Mutating a minibinder against a BolA/IbaG family protein

The target is a BolA/IbaG family iron-sulfur metabolism protein from Betaproteobacteria.

Target sequence: MTSNDIKQSIIEKLECEFVEILGEDGAHFEGTIVSSLFEGLNRVKQHQLVFNALGDKMKSDIHALSMKTYTPNEWDQLKT

Starting binder sequence: SSNEMIRELIRRGVNLLKERLPEIDDGEYREFAKEAIKEVESKKSLKEKKRAFLIKFHIVTSVAKSDGLDEEFADEVKLLKDEIKSQ

Predicted starting complex, target first:
């Protein structure tokens, strides 16, 4: 499974403004996911939405993805 | 046996979270942590316990590490998950 496979699995099921998946070693992945669907959700619910979108494609690799989730407003504040 | 080792690793992970529960100030995270324990303990088959542990405790540790809430706990559980997968 590649970082692009993870990215595509997420955007197929979860509408996102930005997704970046980094995985230089091909085994450990770090993700940044920005979605307006995260608005009003706590951190646990935001992470659950991403893992639900990954579904069966996240088989044995679910422990290999570390992620940070942001709303678009939060993401815009980081850019300033 | 491998099965006995996996059961013990899961038990250790559950006990670690139970020990941390009283110190969790974040109410939504604390409730999810309680539900994760309940989900793992409710499964009767080892296969289901293993899957519940790997999925639910991944989320618990992902939030703990992402927010800086308890990185040592997250690291300890990661070692247990890796050991379980190696069996």
């Amino acid at each position: 499974m590649t970082s692009n496979d993870i990215k595509q699995s997420i955007i197929e099921k979860l509408e996102c403004e930005f997704v970046e998946i980094l995985g230089e070693d091909g085994a450990h992945f770090e993700g940044t996911i920005v979605s307006s669907l995260f608005e009003g959700l706590n951190r646990v619910k935001q992470h659950q939405l991403v893992f639900n979108a990954l579904g069966d494609k996240m088989k044995s690799d679910i422990h290999a993805l570390s992620m940070k989730t942001y709303t678009p407003n939060e993401w815009d504040q980081l850019k300033t | 046996s491998s099965n006995e080792m996996i059961r013990e690793l899961i038990r250790r992970g559950v006990n670690l979270l139970k020990e941390r529960l009283p110190e969790i100030d974040d109410g939504e995270y604390r409730e999810f942590a309680k539900e994760a324990i309940k989900e793992v303990e409710s499964k009767k088959s080892l296969k289901e316990k293993k899957r519940a542990f790997l999925i639910k405790f991944h989320i618990v540790t992902s939030v703990a590490k992402s927010d800086g809430l308890d990185e040592e706990f997250a690291d300890e559980v990661k070692l247990l998950k890796d050991e379980i997968k190696s069996q």

All structures and binding outcomes described here are computed predictions, not measurements.

Round 1 applies V63Q and D82T to the starting binder, which serves as the template. V63, in the binder's third helix, packs against target R43, V44 and H47, while D82, in the fourth, has no lasting contact. Predicted affinity is lower, and the template stays. The variant cannot be placed reliably on the target. A long, polar glutamine may fit poorly in the space valine fills, though D82T could contribute.

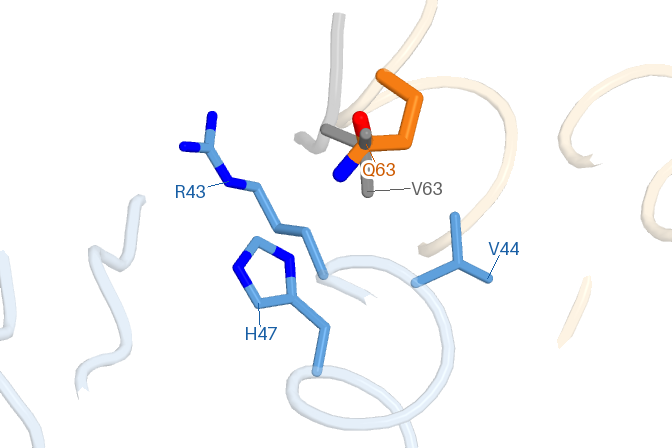
V63Q is shown with target R43, V44 and H47, with the old side chain gray, the new one orange and target residues blue. Only one of the repeated predictions is pictured each time, with dashes for its possible hydrogen bonds; a bond that most other predictions lack is treated as absent in the text.

Round 2 replaces the same valine through V63T and adds K85Q, removing a fourth-helix lysine that rests on target H63. Predicted affinity falls, so neither is kept. The binding mode is again uncertain. Threonine has nearly the shape of valine but trades a methyl for a hydroxyl, which hints that the site favors a nonpolar group. The loss of lysine is another possible cause.

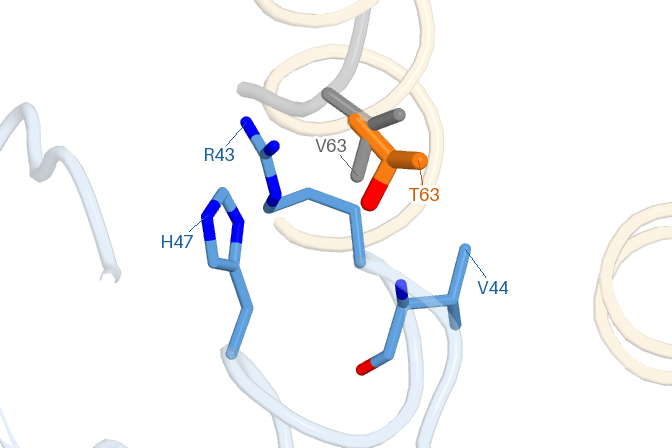
V63T is shown beside target R43, V44 and H47.

Round 3 combines F32H and L69D. F32, in the binder's second helix, lies against target V44, and the loop residue L69 grazes target R43. The pair gives lower predicted affinity and is dropped. No dependable complex emerges, but histidine is plausibly a poorer cover for valine's methyl groups than phenylalanine is.

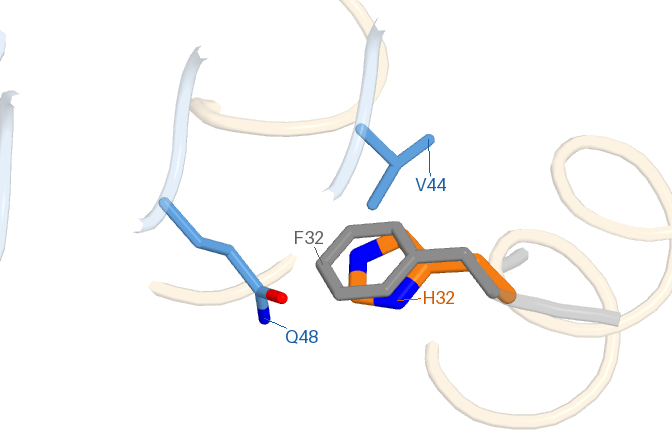
F32H appears with target V44 and Q48.

In round 4, F32N replaces that ring over target V44, and D82Y changes the noncontacting aspartate. Once more the template has the higher predicted affinity and is retained. The variant's position is unresolved. Both polar replacements of F32 fit a need for hydrophobic packing, although neither is tested alone.

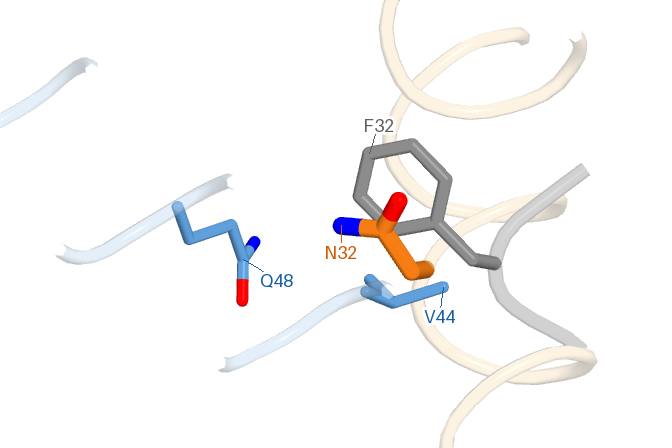
F32N appears with target V44 and Q48.

Round 5 changes neighbors in the third helix with S66D and D67E. Binder S66 only brushes target H47, M67 and K68, while D67 packs against target R43 and forms a salt bridge with it. Predicted affinity is higher, and this variant becomes the template. D66 forms salt bridges with target R43 and K68, and hydrogen bonds with H47 and the backbone of T69, while its own backbone bonds to K68. E67 keeps the bridge to R43, and binder E31 gains one to target K45. A carboxylate between two positive side chains is a likely source of the gain, but the mutations cannot be credited separately.

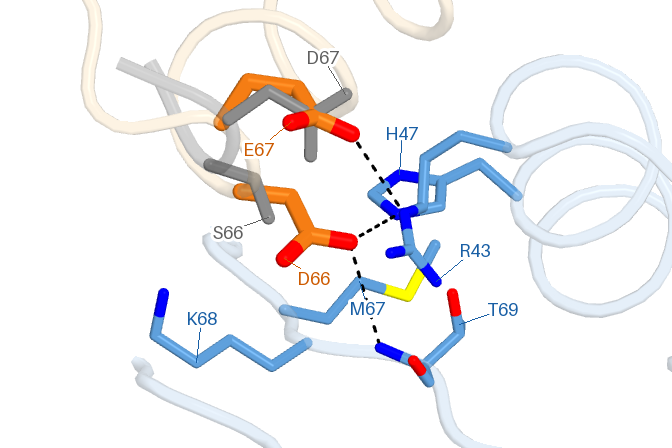
S66D and D67E are shown among target R43, H47, M67, K68 and T69.

Round 6 introduces V63I, at the valine against target R43, V44 and H47, and E67D, at the glutamate paired with R43. Predicted affinity drops sharply, and both are discarded. The model offers no trustworthy arrangement. Isoleucine is nonpolar but larger, so size may matter at binder position 63 as well as polarity. The shorter acid at 67 could equally be responsible.

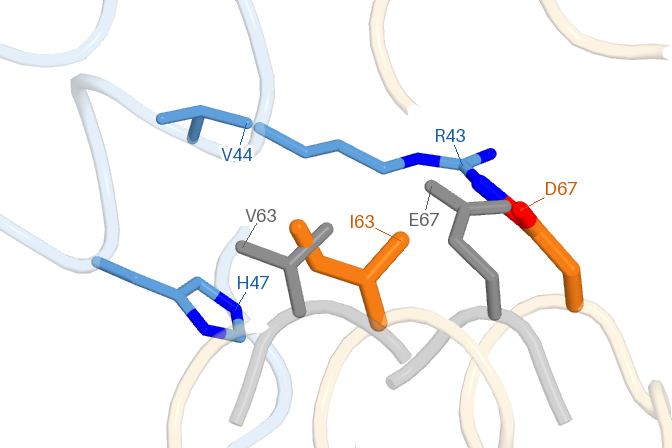
V63I and E67D are shown with target R43, V44 and H47.

Round 7 makes F57M and H58S in the third helix. Binder F57 has no persistent contact, and H58 lies against target F51 and H63. Predicted affinity rises, and both mutations enter the template. M57 also makes no regular contact, while S58 packs against target F51 and I62. Binder S62 gains a hydrogen bond to the backbone of target M67, and the backbone of binder D66 loses its bond to K68. The smaller serine may let the helix settle closer to the target, though an indirect effect of M57 remains possible.

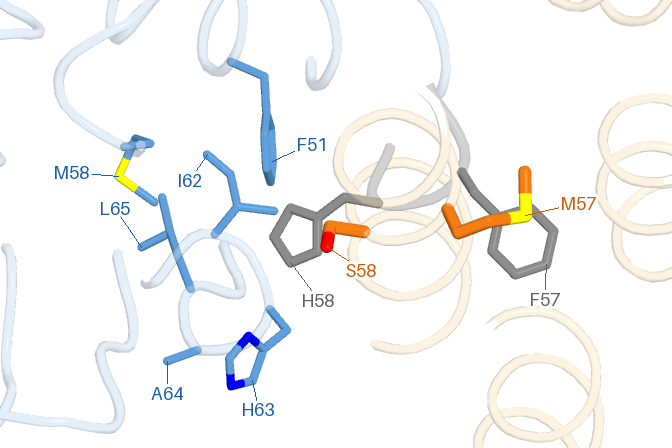
H58S and F57M are shown with target F51, M58, I62, H63, A64 and L65.

Round 8 pairs E23K, at a loop position without lasting contacts, with S62T. Binder S62 packs on target F51 and hydrogen bonds to H47 and the backbone of M67. The result is higher predicted affinity, and the pair is carried forward. K23 gains no steady partner. T62 keeps the H47 and F51 contacts but not the M67 bond. The backbone bond from binder D66 to target K68 returns, while binder E35 loses a hydrogen bond to target Q48 and binder K65 a salt bridge to target E30. Threonine's extra methyl may improve packing, but these mixed changes do not clearly explain the gain.

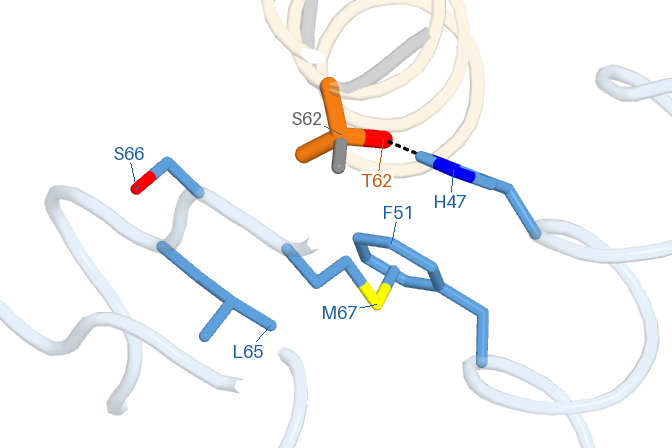
S62T appears with target H47, F51, L65, S66 and M67.

Round 9 tries E28L with E67D. In the second helix, binder E28 hydrogen bonds to target N42 and pairs with K45, while E67 both packs and pairs with target R43. Predicted affinity is much lower, leaving the template unchanged. The binder's placement is uncertain. Leucine can make neither polar interaction of E28, which may add to any cost of shortening E67.

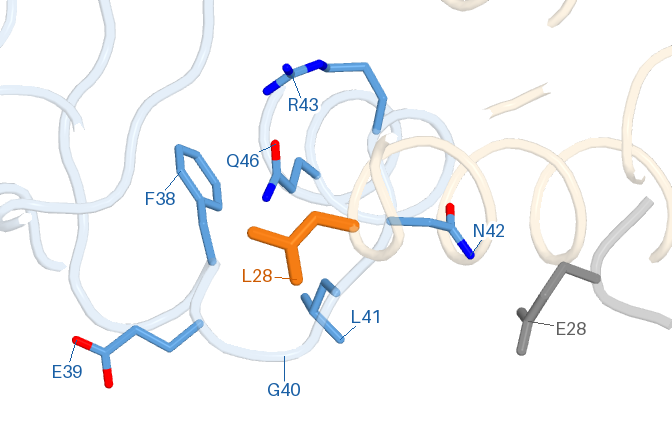
E28L is shown near target F38 through R43 and Q46, with the variant superimposed on the earlier design's pose.

In round 10, K56N changes a third-helix lysine that just reaches target Q48, and E67D shortens the partner of target R43. A large fall in predicted affinity rules the pair out. No reliable complex is modelled. Since K56 makes so little contact, suspicion falls on E67D, although asparagine could also weaken the helix.

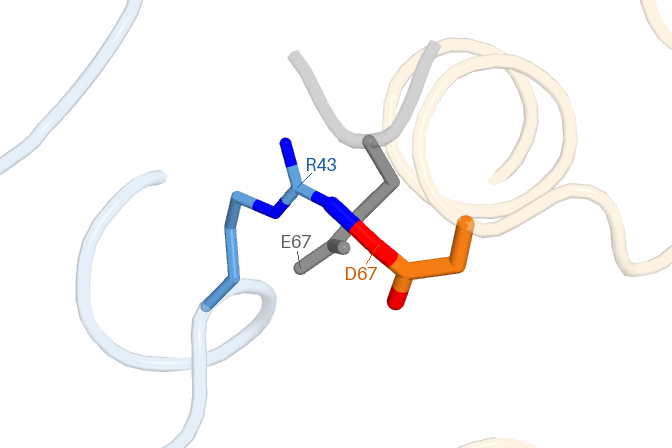
E67D is shown beside target R43.

Round 11 brings together I59T and D66S. Binder I59 packs against target Q48 and F51, and D66 sits in the polar network of target R43, H47, K68 and T69. Predicted affinity is far below that of the template, which stays. The variant finds no well-defined position. Serine cannot form the salt bridges and threonine offers less nonpolar surface, so either loss could matter.

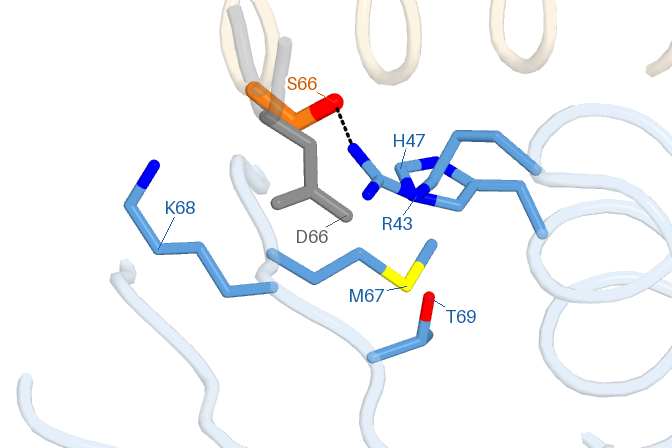
D66S is shown among target R43, H47, M67, K68 and T69.

Round 12 tests K65L and E67A. Binder K65 rests on target S66, and E67 engages target R43. Here predicted affinity declines steeply, and neither is adopted. The complex is too uncertain to read contacts from. Alanine removes the charge that pairs with arginine, a plausible cost that cannot be separated from that of K65L.

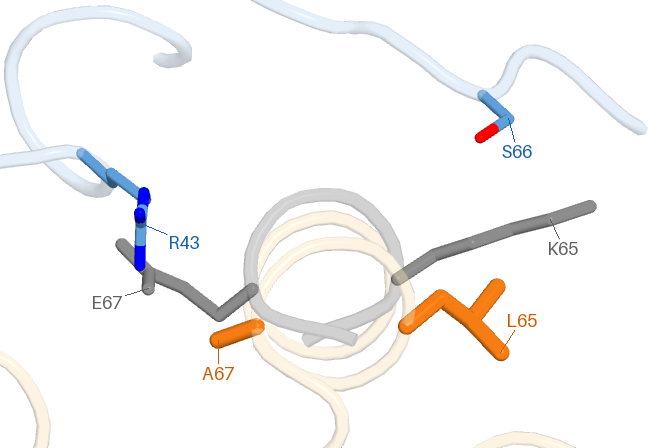
E67A and K65L appear with target R43 and S66.

Round 13 reverses charges with R51E and E83K. Binder R51, in the third helix, hydrogen bonds to the backbone of target D56 and packs on S60, while E83, in the fourth, has no regular partner. The variant has higher predicted affinity and takes over as the template. E51 only skims target K59, and K83 makes no lasting contact. An acid may be more welcome near that lysine, but the contacts alone do not account for the improvement.

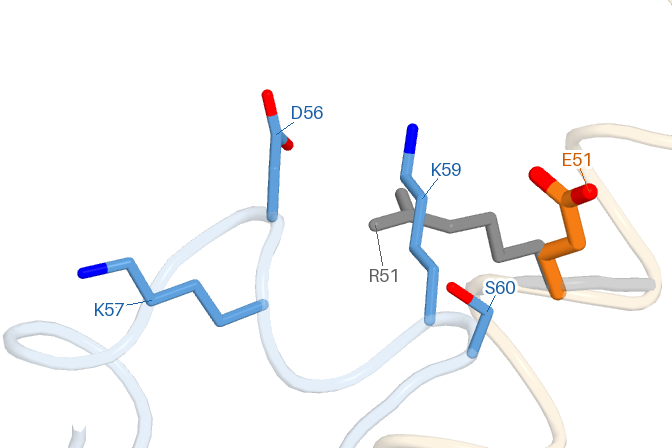
R51E is shown with target D56, K57, K59 and S60.

Round 14 applies S58P and D66E. Binder S58 lies on target F51, and D66 touches target R43, H47, M67, K68 and T69. Predicted affinity is much lower, and the template stands. No binding mode can be assigned with confidence. Proline tends to disrupt a helix, and glutamate may overreach the site that aspartate fits, so either could be at fault.

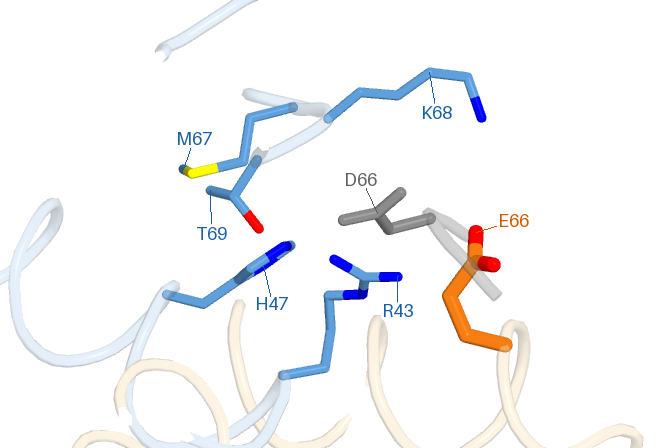
D66E is shown with target R43, H47, M67, K68 and T69, with the variant superimposed on the earlier design's pose.

Round 15 combines I59T, at the isoleucine against target Q48 and F51, with E67D, at the glutamate against R43. The pair lowers predicted affinity greatly and is set aside. The binder shifts, and T59 touches target V44, H47 and Q48 but not F51. D67 keeps the salt bridge to R43 without the packing. Binder I24 leaves target N42, and binder E28 and E31 lose their bridges to K45. The smaller side chains may reach their partners only at the expense of these more distant contacts.

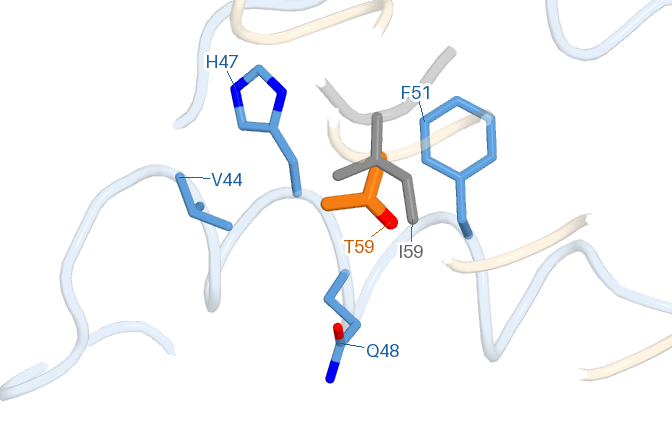
I59T appears with target V44, H47, Q48 and F51.

Round 16 applies E28L and E67D to the current template, where E28 still engages target N42 and K45, and E67 engages R43. Predicted affinity is again far lower, and both are rejected. L28 packs on target N42 and V44 without the polar bonds, and D67 retains only its salt bridge. Binder I24 loses target N42. Binder T62 now packs on target H47, but its hydrogen bond to that residue is gone, as is the one from the backbone of binder V63. The new packing apparently fails to replace the lost interactions.

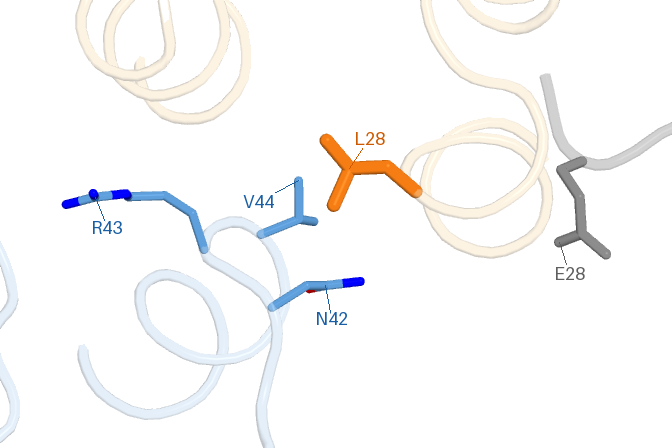
E28L is shown with target N42, R43 and V44, with the old binder superimposed on the new pose.

The best design is the template from round 13, carrying E23K, R51E, F57M, H58S, S62T, S66D, D67E and E83K. Its predicted affinity is far higher than that of the starting binder, and its interface is modelled with confidence.

Final binder sequence: SSNEMIRELIRRGVNLLKERLPKIDDGEYREFAKEAIKEVESKKSLKEKKEAFLIKMSIVTTVAKDEGLDEEFADEVKLLKDKIKSQ

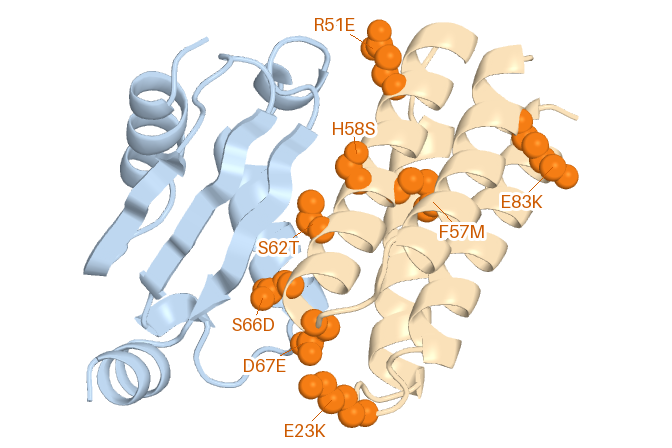
The final complex shows the target in pale blue and the binder in pale orange, with side chains that differ from the start as orange spheres.

Because mutations always come in pairs, single-position preferences are inferences. The predictions favor acids facing the target's basic residues: binder D66 between R43 and K68, E67 against R43, and E28 and E31 against K45. Length appears to matter as well as charge, with aspartate favored at 66 and glutamate at 67. Every variant that restores D67 has much lower predicted affinity, even where its salt bridge survives.

Beside these charges, the predictions favor nonpolar packing, with binder F32 over target V44, a compact V63 against R43, V44 and H47, and I55 and I59 on F51. Small hydroxyl-bearing residues complete the fit, with binder S58 on target F51 and T62 bonded to H47. The changes to avoid are polar replacements at binder positions 32, 59 and 63, extra bulk at 63, proline at 58, and removal or resizing of the acids that meet the target's arginine and lysines.